# Tuning a minibinder against hamster C-reactive protein

The target is C-reactive protein from Mesocricetus auratus.

Target sequence: QKDMSKTAFVFPKESANSYVSLEAQSKKTLKAFTVCLHIFTELSTTRSFSIFSYATKNSPNEILIFWSKDRGYAFGVGGPEVLFKASEIPEVPTHICASWESATGIAELWVDGKPKVRKILQKGYTVGTDASIILGQEQDSYGGGFDANQSLVGDIGDVNMWDIVLSPEQINTVCVGGTLDPSVLNWQALKYKVQGDVFIKPQLWP

Starting binder: DDDEDDEGLTKKERLRKKRLAQFKRQLDFMKKAGFSKEAQEDLYRRFAEVYKNLIELVAEMEAAAAQ

Every structure and every effect on binding described here is a computed prediction, not a measurement.

## The two helices and the target's V176 and P206

Q: Binder Q26, in helix 1, rests against target V176. What is the predicted consequence of Q to D at position 26 for target engagement?

A: Probably far weaker engagement, so the starting design remains the incumbent, the best so far. The mutant has no reliable placement. A negative charge may be unwelcome beside nonpolar V176 and near the target's acidic D112.

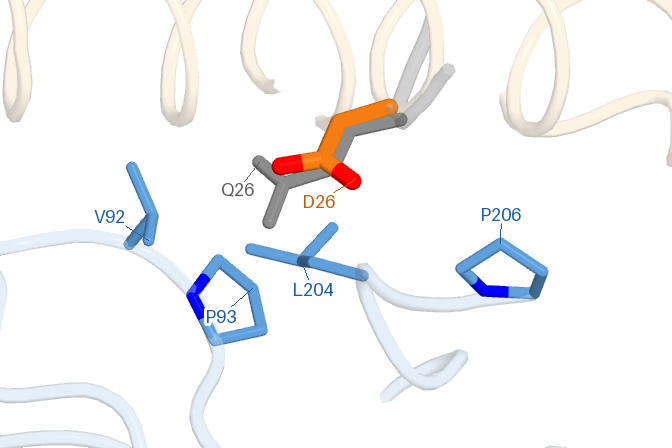
Q to D at position 26, with the incumbent overlaid on the mutant's pose, the old side chain gray, the new one orange, and target V92, P93, L204 and P206 blue. Throughout, dashed lines are the polar contacts of just the one model drawn; the text goes by what most predictions agree on, which may be fewer bonds.

Q: Binder R19, in helix 1, only grazes target V92 and P93. With R to W at position 19, would the binder be expected to hold on more firmly?

A: No, less firmly in the prediction, and the incumbent stays. W19 lies against target V92, P93 and P206, and binder K11 gains a salt bridge to target E42. However, binder D1 and D6 approach target D112 and E88, and their repulsion may offset the added packing.

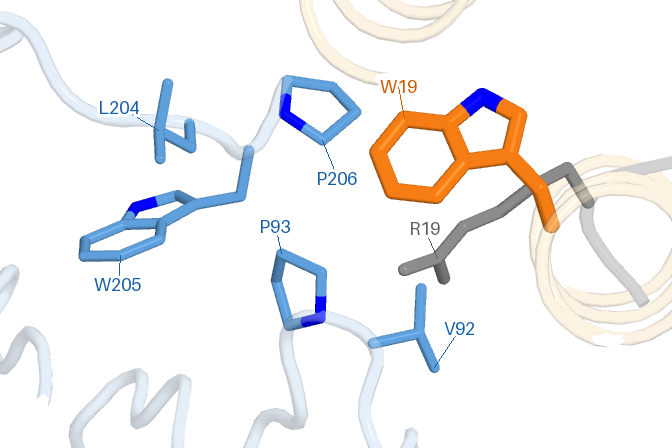
R to W at position 19, with target V92, P93 and P206.

Q: Binder R19 brushes target V92 and P93, and R25 sits near the like charge of target K114. Binder F29 covers target E169, N172, T173 and V176, while V50 meets target W205 and P206. How is binding changed by R to I at position 19, R to Y at 25, F to N at 29 and V to T at 50?

A: Together they severely erode predicted binding, and none is kept. No dependable pose emerges. Making two nonpolar contacts polar, at 29 and 50, is a plausible cause, though this mutant cannot separate the mutations.

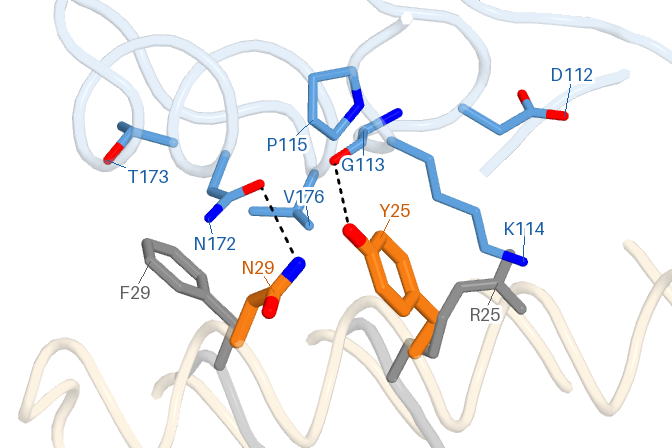
F to N at position 29 and R to Y at 25, with target D112, K114, N172, T173 and V176.

Q: Binder R19 skims target V92 and P93, M30 touches target V176, F47 touches target P206, and E60 has no lasting contact. Is binding affected by R to L at position 19, M to L at 30, F to W at 47 and E to Q at 60?

A: It seems so: predicted binding weakens, and the incumbent stands. The pose shifts, with L19 against target V92 and W47 still on P206. Binder L30 hardly reaches target V176, and binder F35 loses it. That loosening may outweigh new salt bridges from binder D2 and K11 to target K114 and E91.

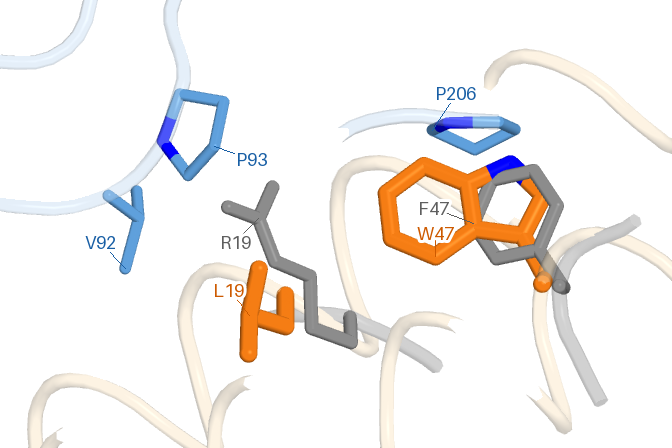
R to L at position 19 and F to W at 47, with target V92, P93 and P206.

## Helix 2 and the target's C-terminus

Q: Binder M30 contacts target V176 and V50 contacts target W205 and P206, while binder L20 and A39 have no steady partners. Does combining L to V at position 20, M to L at 30, A to D at 39 and V to A at 50 improve recognition?

A: No, predicted recognition worsens sharply, and the set is dropped. The binder's placement becomes uncertain. Lost packing at 30 or 50 could be responsible, but neither is isolated here.

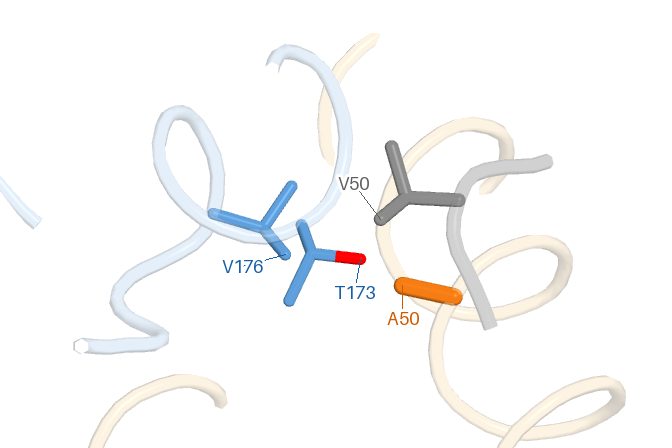
V to A at position 50, overlaid in the mutant's pose, with target T173 and V176.

Q: Binder F47 lies against target P206. In which direction does F to E at position 47 shift affinity?

A: Downward; affinity likely drops a long way, and F47 stays. The model finds no convincing pose. Glutamate is probably a poor substitute for an aromatic face against proline's nonpolar ring.

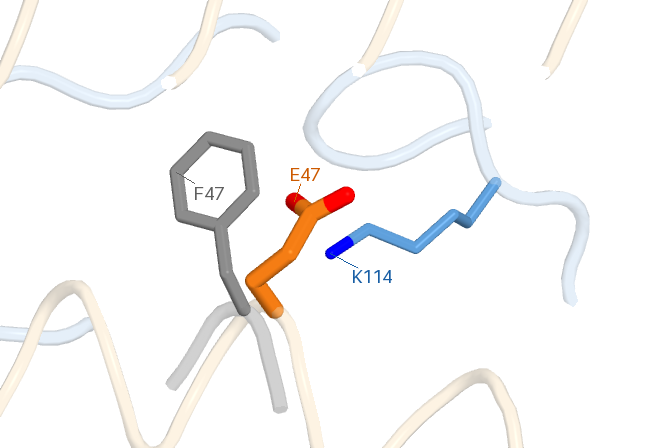
F to E at position 47, overlaid in the mutant's pose, with target K114.

Q: What does F to L at position 47, the same contact with target P206, mean for predicted engagement?

A: Probably far weaker engagement, leaving the incumbent in place. The mutant cannot be positioned with confidence. Leucine is hydrophobic too, which suggests that the flat ring itself matters.

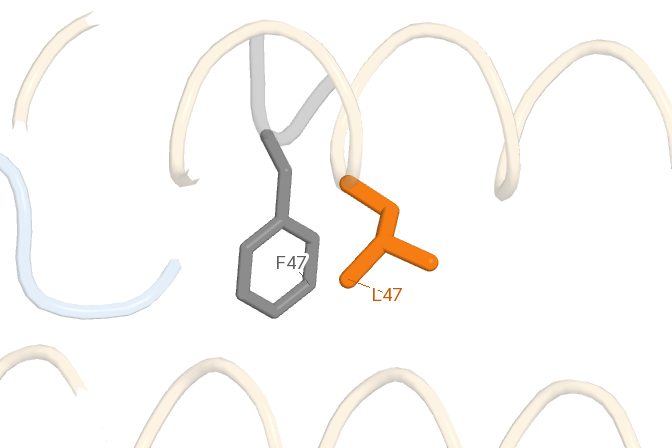
F to L at position 47, overlaid in the mutant's pose, with no target residue near enough to draw.

Q: Binder V50 nestles against target W205 and P206. Would V to L at position 50 make the binder hold on more firmly?

A: No, the modelled hold is much less firm, and V50 remains. No trustworthy pose results. Leucine adds just one carbon and branches farther from the backbone, so the fit here appears sensitive to shape.

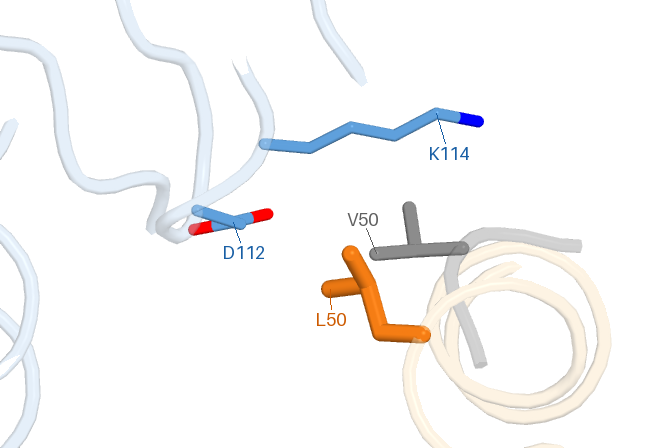
V to L at position 50, overlaid in the mutant's pose, with target D112 and K114.

Q: Binder R46 hydrogen-bonds to the backbone of target V176 and leans on P206. Binder R19 grazes target V92 and P93, F29 covers the target helix around T173, and V50 meets target W205 and P206. How does binding change with R to M at position 19, F to Y at 29, R to T at 46 and V to F at 50?

A: Predicted binding erodes badly, so all four are discarded. The pose is unresolved. Crowding at 50 and the loss of arginine's reach at 46 are both possible causes.

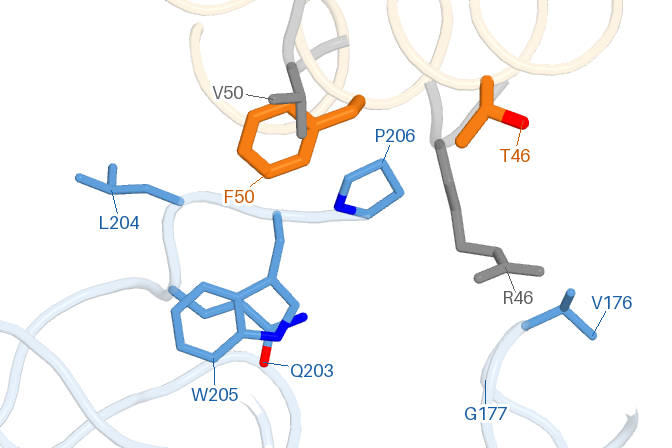
V to F at position 50 and R to T at 46, with target V176, L204, W205 and P206.

## Around the target's D112, K114 and P206

Q: Binder Q26 touches target V176. Does Q to R at position 26 affect binding?

A: It seems to: predicted binding improves, and this mutant becomes the incumbent. R26 forms a salt bridge with target D112 and lies along C175 and V176. Binder K11 also pairs with target E91, and binder L15 meets target E91 and V92. Arginine probably suits the spot because its long stem packs while its charged tip reaches the acid.

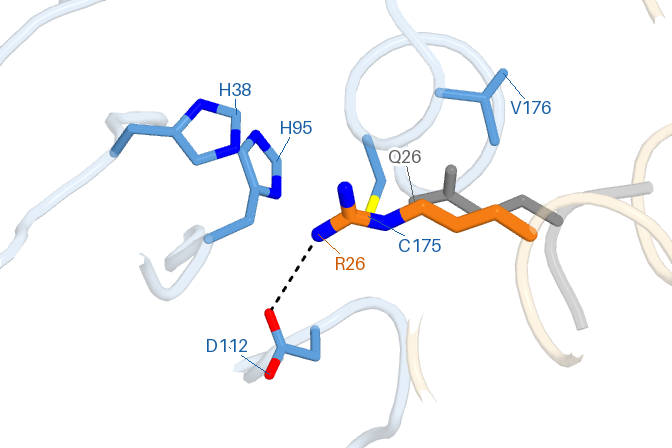
Q to R at position 26, with target D112, C175 and V176.

Q: Binder V50 sits against target W205 and P206. Does V to K at position 50 confer improved recognition?

A: No, computed recognition is far worse, and valine is retained. The mutant has no credible placement. A long, charged side chain likely fits poorly in this snug, nonpolar contact.

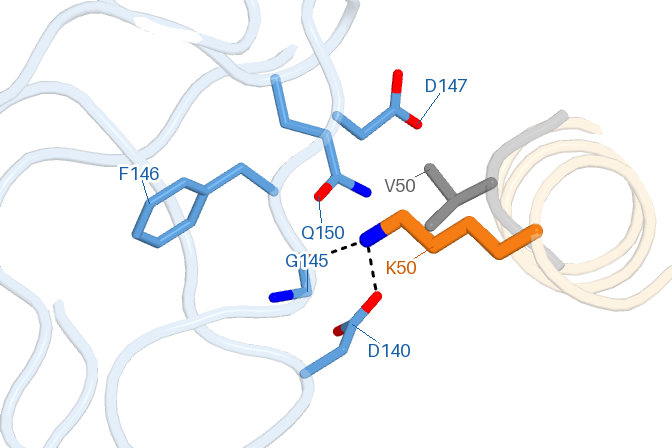
V to K at position 50, overlaid in the mutant's pose, with target D140, F146 and D147.

Q: In the incumbent, binder R25 hydrogen-bonds to the backbone of target D112 and presses against K114. Which way does R to F at position 25 move affinity?

A: Upward; affinity is predicted to rise, and F25 joins R26 in the incumbent. The ring rests on target G113 and K114. The gain may come from that packing or from removing a positive charge beside a lysine.

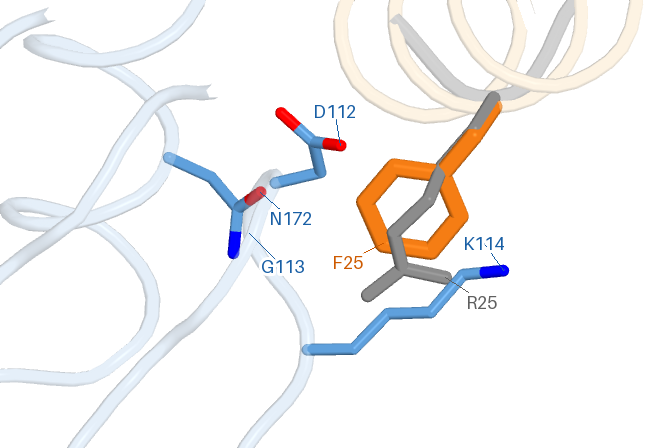
R to F at position 25, with target D112, G113 and K114.

Q: Binder R26 pairs with target D112 and contacts C175 and V176. What consequence is expected from R to Q at position 26, now that F25 is present?

A: Probably weaker predicted engagement, so the incumbent keeps R26. Glutamine reaches only target V176, and binder Q22 loses its packing against target D112. Although binder D1 gains a salt bridge to target K116, the D112 contacts appear to be worth more.

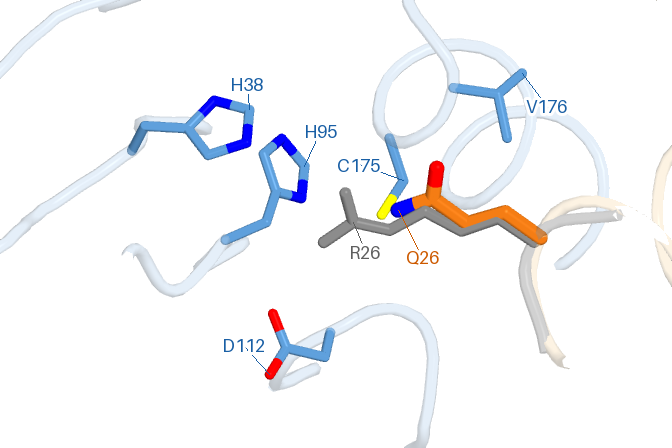
R to Q at position 26, with target D112, C175 and V176.

Q: Binder F47 faces target P206. With F to Y at position 47, would the binder hold on more firmly?

A: No, about as firmly as before in the model, and F47 is kept. Y47 still rests on P206, supporting the idea that an aromatic ring is what counts. Elsewhere, binder R26 loses target C175 and V50 loses target W205, while binder D1 gains backbone hydrogen bonds with target S87 and E88.

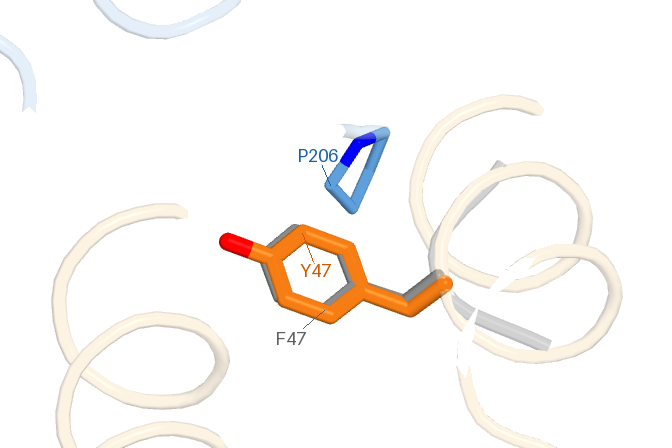
F to Y at position 47, with target P206.

## Helix 1, from the target's V92 to V176

Q: Binder L15 touches target E91 and V92, and R19 touches target V92. Binder R26 engages target D112, C175 and V176, while binder M61 has no stable contact. How is binding changed by L to I at position 15, R to L at 19, R to Q at 26 and M to E at 61?

A: The combination boosts predicted binding, and all four enter the incumbent. I15 rests on target V92, L19 only brushes it, and Q26 keeps just target V176. Binder K11 switches its salt bridge from target E91 to E42, an acid that binder E61 also approaches. Binder K18 gains target V92, and R46 gains a hydrogen bond to the backbone of target P206, though binder Y51 loses that proline.

Since R to Q alone is unfavorable, the other mutations presumably more than compensate. The contacts do not reveal which is responsible.

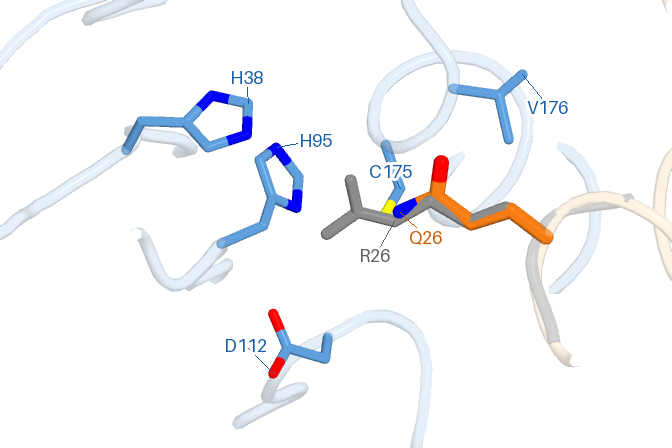
R to Q at position 26, with target H95, D112, C175 and V176.

Q: Binder F25 lies over target G113 and K114. Does F to G at position 25 affect binding?

A: It doesn't appear to: predicted binding is about the same, and F25 stays. G25 makes no steady contact, while binder L19 settles onto target V92. The earlier gain at 25 may therefore owe more to removing arginine than to adding a ring.

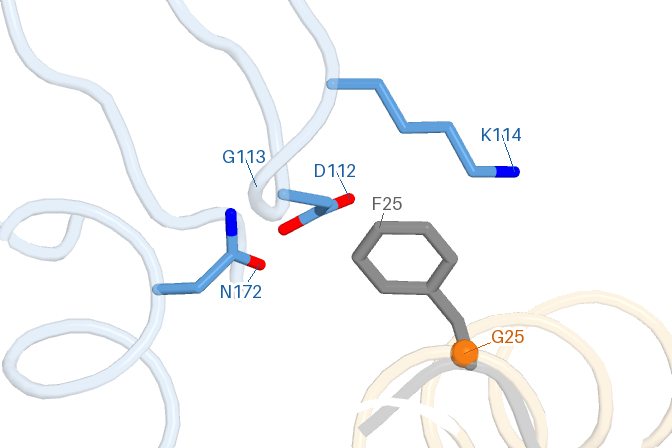
F to G at position 25, with target D112, G113 and K114.

Q: Binder F29 spans target E169, N172, T173 and V176. Does F to N at position 29 improve recognition?

A: No, predicted recognition worsens greatly, and the incumbent holds. No reliable pose remains. Small, polar asparagine probably cannot cover this face of the target's helix as the broad ring does.

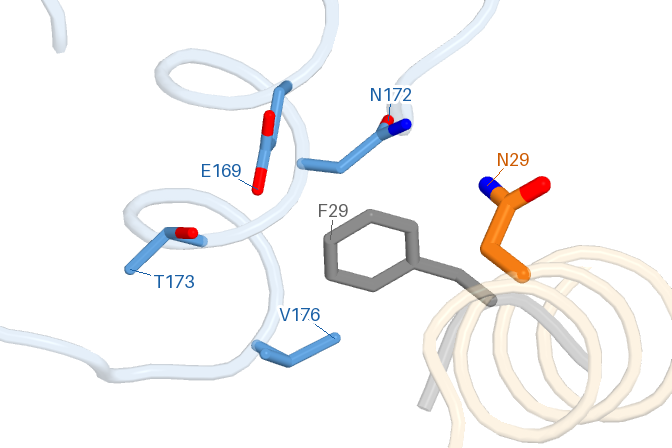
F to N at position 29, with target E169, N172, T173 and V176.

Q: Binder Q26 contacts target V176. In which direction does Q to Y at position 26 shift affinity?

A: Downward; affinity is expected to drop, and Q26 stays. Y26 reaches target D112, C175 and V176, but cannot form arginine's salt bridge. Binder I15 loses target V92, R46 loses its hydrogen bond to target P206, and binder D6 nears the like charge of target E88. Accommodating the rigid ring may disturb the fit elsewhere.

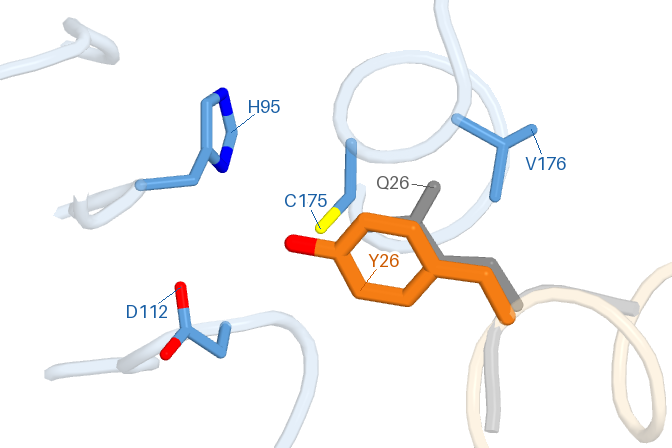
Q to Y at position 26, with target D112, C175 and V176.

## The whole interface

The best design overall carries L to I at position 15, R to L at 19, R to F at 25 and M to E at 61. Its predicted binding is far better than that of the start, and its interface is modelled with confidence.

Best binder: DDDEDDEGLTKKERIRKKLLAQFKFQLDFMKKAGFSKEAQEDLYRRFAEVYKNLIELVAEEEAAAAQ

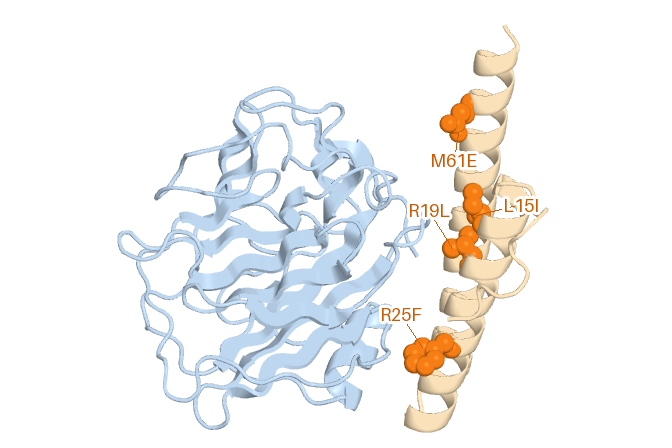
The final complex, with the target pale blue, the binder pale orange and the side chains that differ from the start as orange spheres.

The predictions favor a binder that covers two largely nonpolar patches. On the target helix bearing V176, they favor phenylalanine at binder position 29, with binder Q26, M30 and F35 gathered around that valine. At the target's C-terminus, they favor phenylalanine or tyrosine at binder position 47 and compact valine at 50. Binder R46 links the patches through hydrogen bonds to the backbones of target V176 and P206, though it is never varied alone.

At binder position 26, arginine's salt bridge to target D112 is favored over glutamine in direct comparisons, even though the best design has glutamine. Position 25 accepts phenylalanine or glycine, and seems mainly to benefit from having no positive charge beside target K114. Supporting contacts, not tested individually, join binder I15 and K18 to target V92, Q22 to target P93 and D112, L54 to target F40 and P93, and K11 to target E42.

The predictions disfavor aspartate or tyrosine at binder position 26, asparagine at 29, loss of the aromatic ring at 47, longer side chains at 50 and tryptophan at 19. As the bulky rings at 19 and 26 show, touching more of the target does not by itself improve predicted binding.